# Mutational analysis of a minibinder against HigA

The binder covers a largely helical patch of the bacterial addiction module antidote protein HigA, where tyrosine and proline rings lie among polar groups, short loop segments and positively charged side chains.

The target sequence is: MNKREIPLIHPGEILLEDWLKPLGISQYALAKAIDVPPRRINEIILGKRGISADTALRLGAFFNTDAQSWLNLQSHYDAETARIALAPTLAHIVPFRAAGTAASV

The starting design is a 63-residue minibinder: SIDEIVKKGESLGPGWVIDLLYAALAEAEEKGEEELAKKLTEKIEEYKAMAEAEEKAEEERRQ

Folding the sequences together gives this model.
Amino acid sequence: MNKREIPLIHPGEILLEDWLKPLGISQYALAKAIDVPPRRINEIILGKRGISADTALRLGAFFNTDAQSWLNLQSHYDAETARIALAPTLAHIVPFRAAGTAASV
Amino acid sequence: SIDEIVKKGESLGPGWVIDLLYAALAEAEEKGEEELAKKLTEKIEEYKAMAEAEEKAEEERRQ
């Protein structure tokens, strides 16, 4: 199945641009509201920290959204980042019981 | 500098100043600038105290 072309966007960018900025909420205010250290939110926004399950649940409770949506954003980011880094390695892995040699004739 | 960071955020309130200070702290720690990181941490605590004082004052006005 063709993968949708999606820009590689860290979940922290989504949090900042799609939630905090439009709502006028500072990172400090968010951290206080969901009872986490402000540094955790800052690192997520800067792209230095991923969204853990703990943080996803807290964001879901605060914004009245599904925590899974935050985790899906993080999983997509991690998979795409890894795929780019692993592309040469993945090219050499032979699929189990693949019929690929038949297609190369 | 710290003074420039405070100037950028001062009109928006202490929560926004704190945001900028944490961004600078992350950079200072990444570069190993220990004295700057210490000063930024102290400034962050100063602004957290200001934010808490404003919250208490607002709560008292609502009573």

The binder's second helix supplies most of the interface, beginning with Trp16 against the target's Gly24, Ile25 and Ser26. From its third helix, Ala51 rests on target Tyr28 and Glu52 pairs with target Lys32. All structures and binding changes here are computational predictions, not observations. Each round mutates the baseline, the best design so far, and is judged against it.

## Round 1: Y22Q

Binder Tyr22 lies against the target's Pro38, Arg39 and Asn42. For the Y22Q variant, predicted affinity declines. No reliable binding pose emerges, perhaps because polar glutamine poorly replaces a ring against proline and the arginine's hydrocarbon stem.

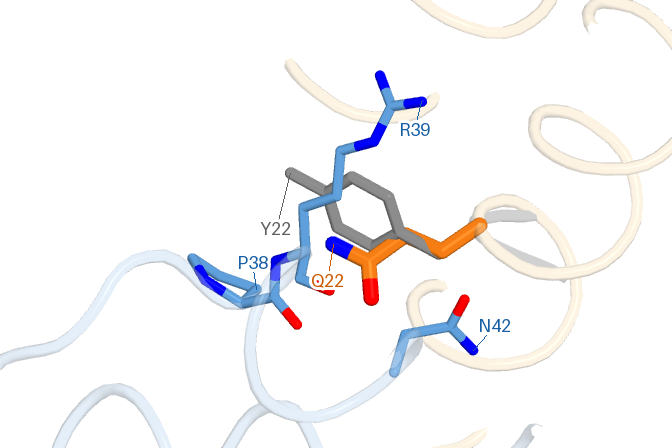
Y22Q overlaid on the baseline pose, with the old side chain gray, the new one orange, and target Pro38, Arg39 and Asn42 blue. The close-ups each come from a single predicted structure, whose polar contacts are dashed; the text goes by what most predictions agree on, which may be fewer bonds.

## Round 2: D19N and K48H

Binder Asp19 contacts target Ser26 and Gln27 and hydrogen-bonds to the backbone of Gln27 and Tyr28, while binder Lys48 leans on that tyrosine. Relative to the baseline, D19N with K48H is predicted to disfavor complex formation. The pose is uncertain. Neutral asparagine may accept backbone hydrogen bonds less well, although either mutation could be responsible.

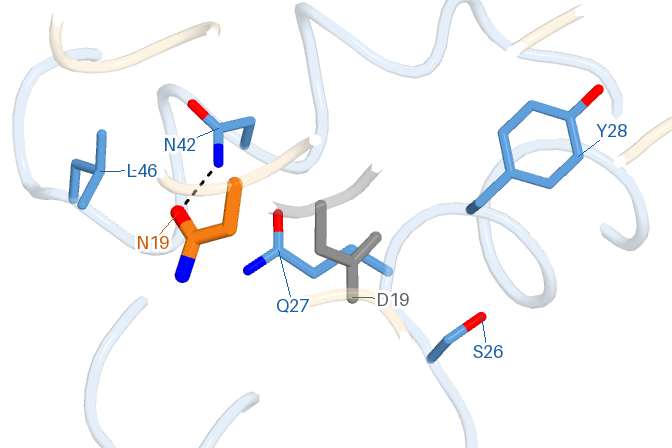
D19N with target Ser26, Gln27, Tyr28, Asn42 and Leu46.

## Round 3: I18V

Binder Ile18 sits against target Tyr28. I18V leaves an about equally good binder in the model, and is not adopted. Valine still reaches the ring, so the missing methyl group appears dispensable.

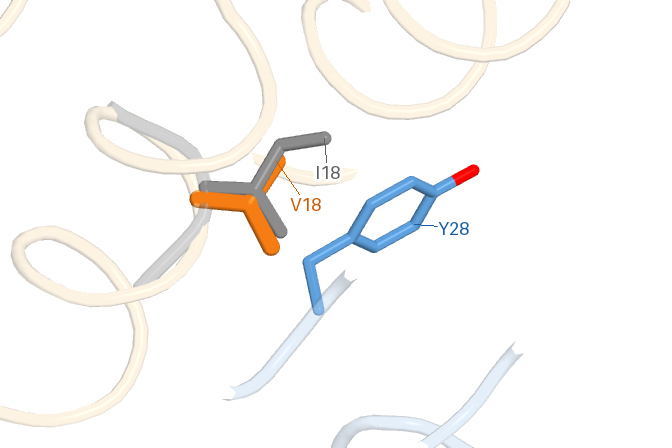
I18V beside target Tyr28.

## Round 4: G15K and Y22E

Binder Gly15 grazes target Ser26 and Tyr28, and binder Tyr22 covers target Pro38, Arg39 and Asn42. Predicted binding of the G15K, Y22E variant is impaired, and its placement is unclear. Glutamate may sacrifice useful nonpolar contact despite the nearby arginine, but lysine's effect cannot be separated.

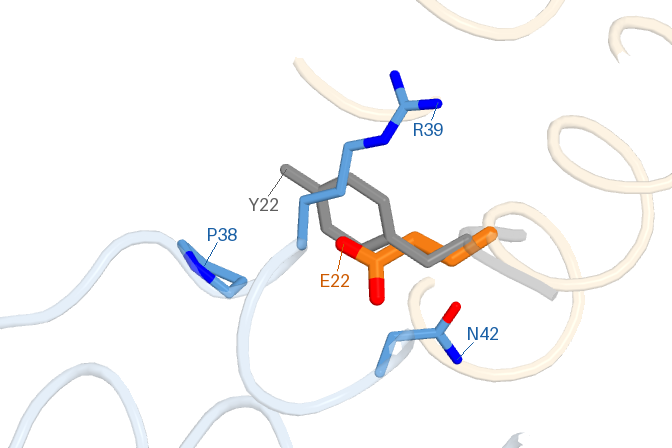
Y22E overlaid on the baseline pose, with target Pro38, Arg39 and Asn42.

## Round 5: I18S and E29Q

I18S and E29Q alter the binder where Ile18 meets target Tyr28 and Glu29 forms a salt bridge with target Arg39. Its modelled grip is thereby loosened, with no dependable pose. The loss of nonpolar surface, of charge, or of both could account for this.

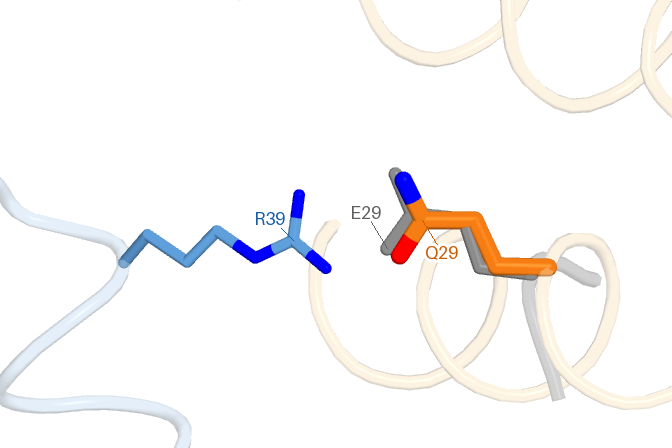
E29Q overlaid on the baseline pose, with target Arg39.

## Round 6: Y22L

Leucine replaces binder Tyr22, the ring against target Pro38, Arg39 and Asn42. For the Y22L variant, computed affinity improves, and it becomes the baseline. Leucine touches the same residues, suggesting that a compact nonpolar side chain fits better than tyrosine or the polar alternatives.

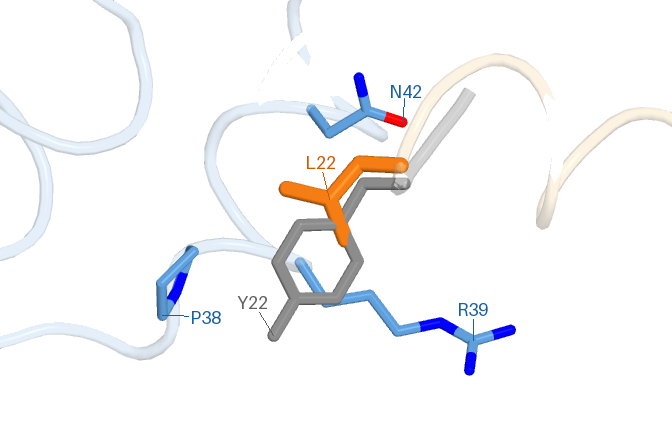
Y22L with target Pro38, Arg39 and Asn42.

## Round 7: I18A and E29K

I18A shortens the binder side chain on target Tyr28, and E29K reverses the charge paired with target Arg39. Relative to the baseline, the pair is predicted to strongly disfavor association. The binder cannot be placed reliably, plausibly because of charge repulsion, reduced packing or both.

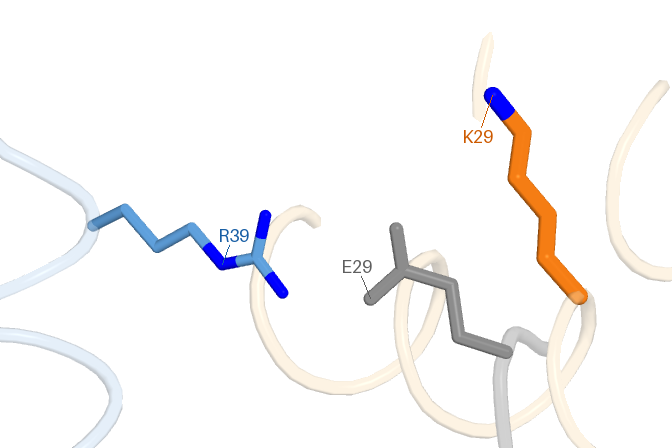
E29K with target Arg39.

## Round 8: K48I

In this baseline, the binder's Lys48 only brushes target Tyr28 and Pro38. K48I leaves a much weaker binder in the prediction, without a well-defined pose. Such light contacts do not explain so large a loss.

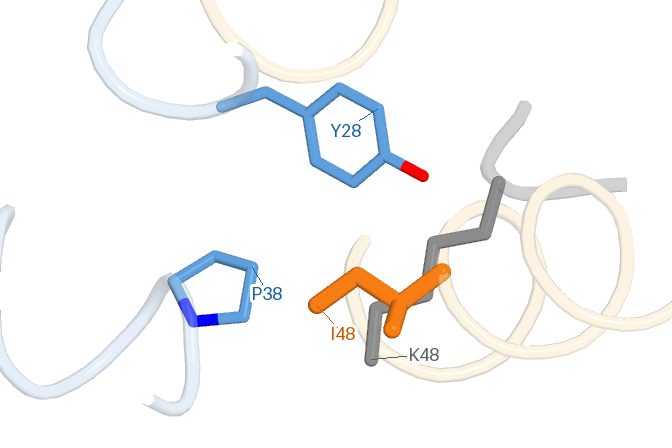
Binder K48I with target Tyr28 and Pro38.

## Round 9: D19N and E30Y

Binder Asp19 holds the target backbone at Gln27 and Tyr28, and binder Glu30 forms a salt bridge with target Lys48. Modelled binding of the D19N, E30Y variant is severely impaired, and the pose is unresolved. Each mutation removes an interacting carboxylate, so both may contribute.

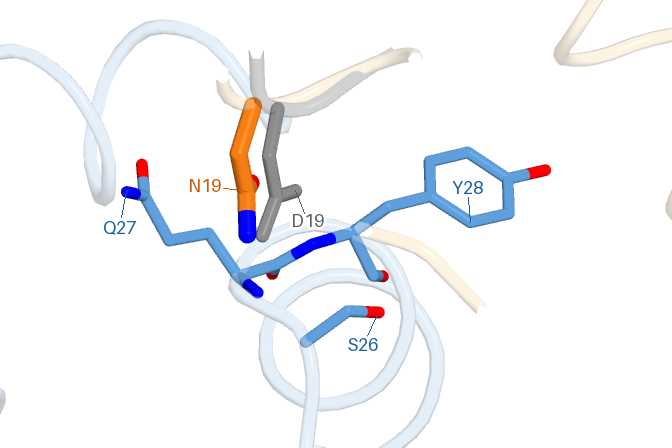
D19N overlaid on the baseline pose, with target Ser26, Gln27 and Tyr28.

## Round 10: A26S and E30D

A26S replaces a binder alanine that skims target Asn42, Leu46 and Lys48, while E30D shortens the acid paired with that lysine. The binder's predicted grip is thereby tightened, and both mutations are carried forward. Its Ser26 hydrogen-bonds to target Lys48, and its Asp30 preserves the salt bridge. The gain could reflect the added bond or a better-placed charge.

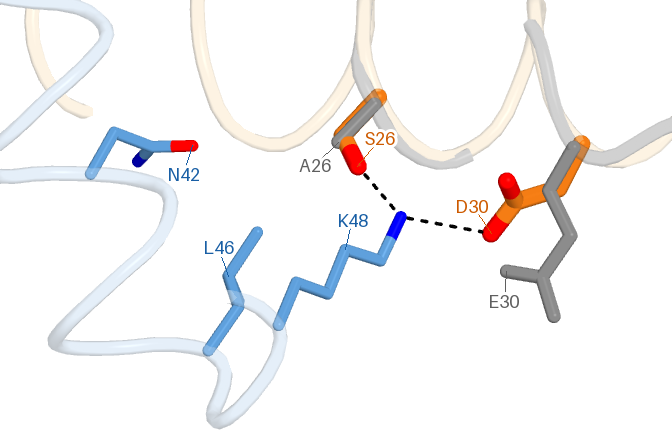
A26S and E30D with target Asn42, Leu46 and Lys48.

## Round 11: L25M and D30K

Binder Leu25 scarcely reaches target Arg39, whereas binder Asp30 pairs with target Lys48. For the L25M, D30K variant, predicted affinity declines sharply, and no trustworthy pose is found. Setting lysine against lysine is a likely cause, though methionine may contribute.

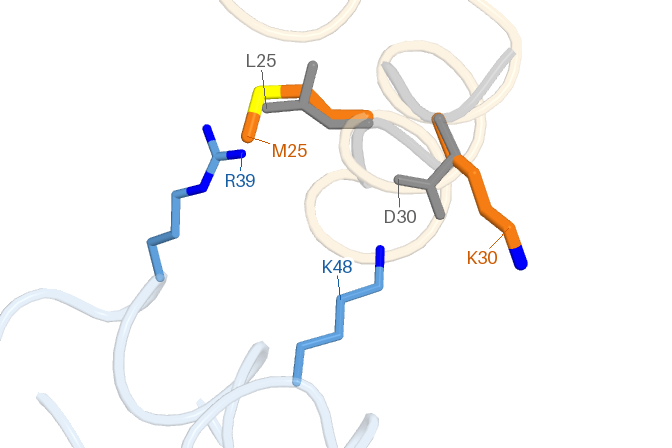
L25M and D30K overlaid on the baseline pose, with target Arg39 and Lys48.

## Round 12: D30Y

Binder Asp30, the partner of target Lys48, now changes alone. Relative to the baseline, D30Y is computed to strongly disfavor complex formation. Tyrosine makes no persistent contact with the target, which suggests that the salt bridge matters.

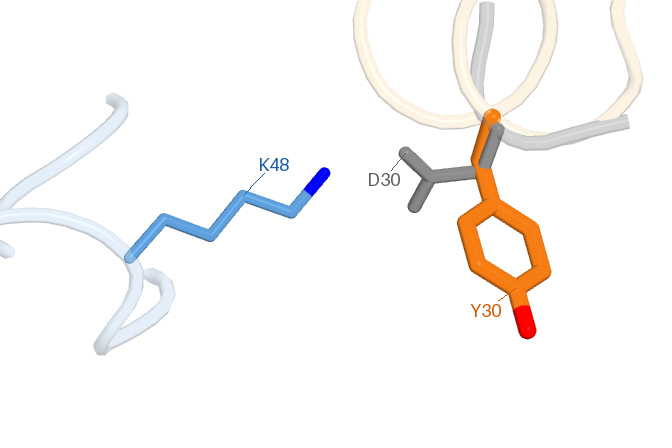
D30Y with target Lys48.

## Round 13: I18F and D19Q

Binder Ile18 touches target Tyr28, and binder Asp19 bonds to the adjoining target backbone. Together, I18F and D19Q are expected to leave a far weaker binder. Its position is uncertain, but phenylalanine may crowd the site, and the longer, neutral glutamine may miss the backbone.

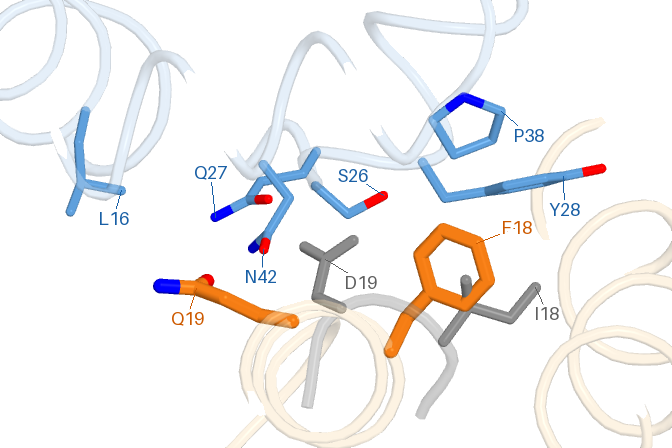
I18F and D19Q with target Leu16, Ser26, Gln27, Tyr28, Pro38 and Asn42.

## Round 14: D19H

Histidine alone replaces binder Asp19, which nestles against target Ser26, Gln27 and Tyr28. Predicted binding of the D19H variant is greatly impaired, with no convincing pose. A small carboxylate suits the exposed backbone NH groups at the start of a helix, and histidine probably cannot reproduce that fit.

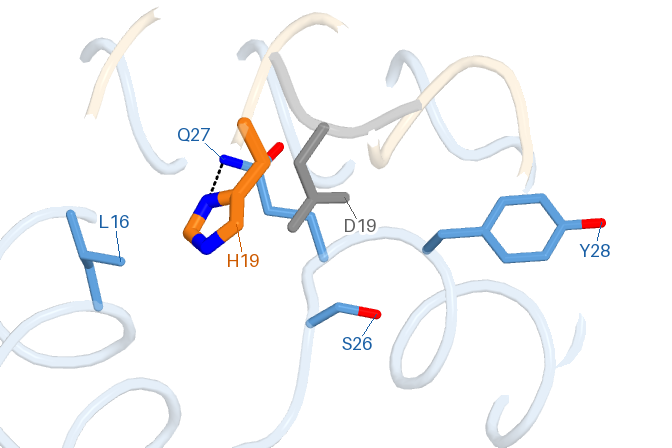
D19H with target Leu16, Ser26, Gln27 and Tyr28.

## Round 15: D19H and E29Y

D19H and E29Y replace the binder acids that engage the target's Gln27–Tyr28 backbone and Arg39, respectively. The computed grip is thereby greatly loosened, and the pose is indeterminate. Since D19H alone gives a large loss, this says little about position 29.

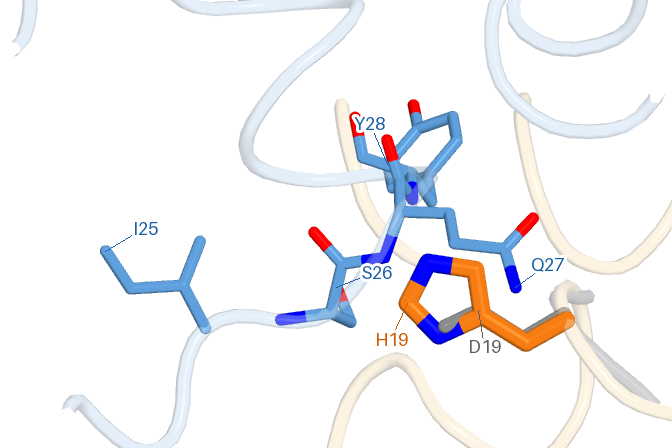
D19H overlaid on the baseline pose, with target Ile25, Ser26, Gln27 and Tyr28.

## Round 16: I18V and A23T

Binder Ile18 rests on target Tyr28, and binder Ala23 just reaches target Asn42. For the I18V, A23T variant, predicted affinity improves greatly, and both mutations enter the baseline. Valine maintains the ring contact, while threonine hydrogen-bonds to target Asn42. Because I18V alone is neutral in round 3, albeit on an earlier baseline, threonine probably supplies the gain.

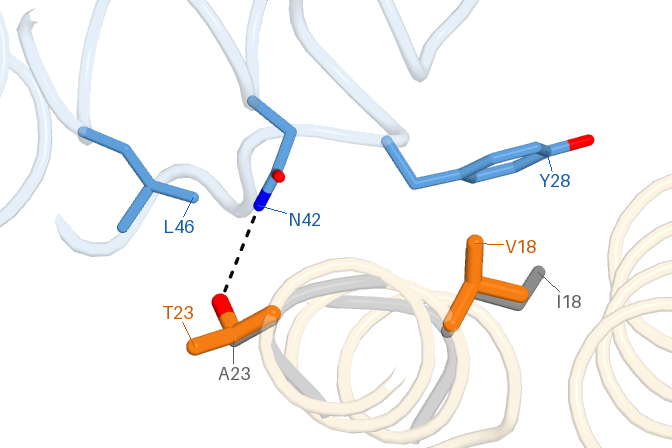
I18V and A23T with target Tyr28, Asn42 and Leu46.

## Round 17: V18Y

Binder Val18 lies against target Tyr28. Relative to the baseline, V18Y is predicted to strongly disfavor association. The new tyrosine reaches target Tyr28 and Pro38, but binder Leu22, Lys48 and Glu52 lose their respective contacts with target Arg39, Tyr28 and Lys32. The bulky ring seems to displace other parts of the interface.

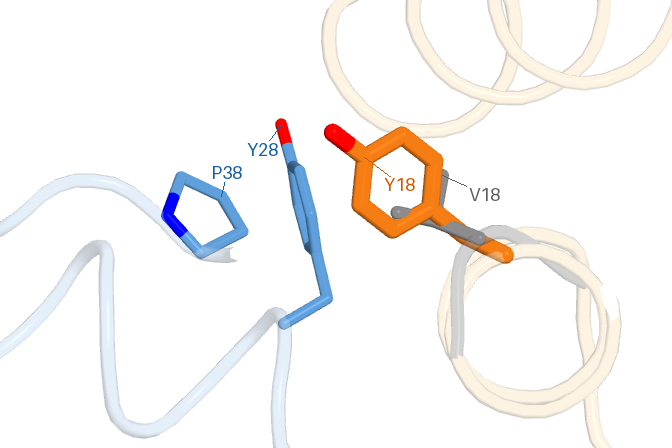
V18Y with target Tyr28 and Pro38.

## Round 18: G15K

Binder Gly15 makes glancing contact with target Ser26 and Tyr28. G15K leaves a weaker binder in the model, although the lysine settles against target Tyr28. Its bulk, or its charge near a basic surface, may outweigh that contact.

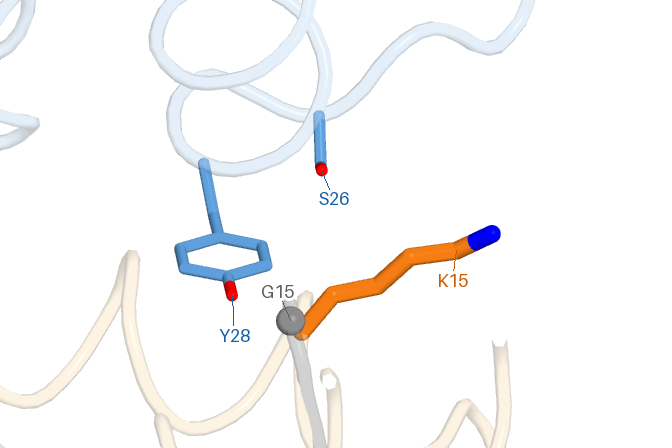
G15K with target Ser26 and Tyr28.

## Round 19: S26A

Binder Ser26 hydrogen-bonds to target Lys48. Predicted binding of the S26A variant is essentially unchanged, and the baseline keeps serine. Alanine only grazes target Asn42, Leu46 and Lys48, so the hydrogen bond appears dispensable here, pointing to E30D as the likelier source of the gain in round 10.

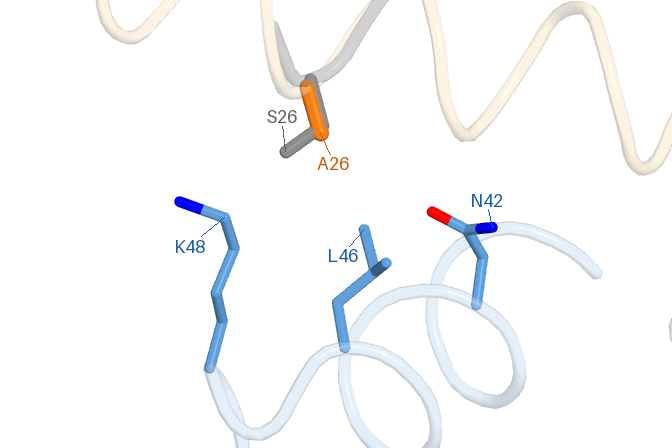
Binder S26A with target Asn42, Leu46 and Lys48.

## The final design and the preferences of HigA

The best design comes from round 16. It carries I18V, Y22L, A23T, A26S and E30D, and is predicted to bind far better than the starting design, with a confidently modelled interface.

Its sequence is: SIDEIVKKGESLGPGWVVDLLLTALSEAEDKGEEELAKKLTEKIEEYKAMAEAEEKAEEERRQ

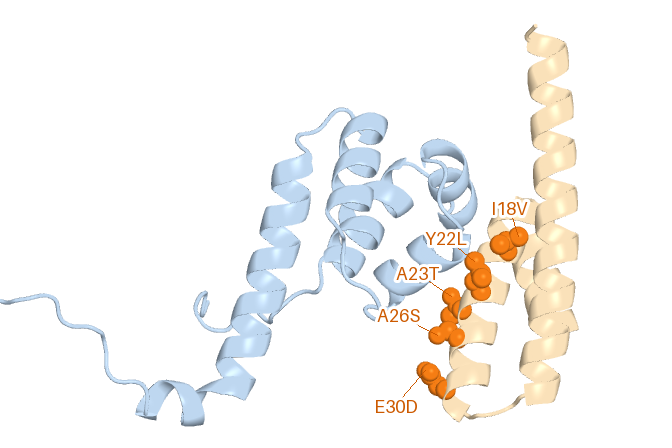
The final complex, with the target pale blue, the binder pale orange, and side chains that differ from the start as orange spheres.

The predictions favor a binder helix with aspartate at position 19 facing the target's Gln27–Tyr28 backbone, threonine at 23 bonding to target Asn42, and an acid at 30, probably best kept short, paired with target Lys48. They also favor compact nonpolar side chains: leucine at 22 against target Pro38 and Arg39, and valine or isoleucine at 18 against target Tyr28. Binder position 26 accepts serine or alanine. Binder Glu29 seems worth keeping opposite target Arg39, although it is never changed alone, and binder Trp16, Ala51 and Glu52 make contacts whose value is untested.

The same predictions argue against replacing the binder's acids at 19 and 30, and against introducing an aromatic ring at 18, glutamine at 22, lysine at 15 or isoleucine at 48. On this surface, modest side chains that match their neighbors' chemistry fare better in the model than larger ones that merely add contact.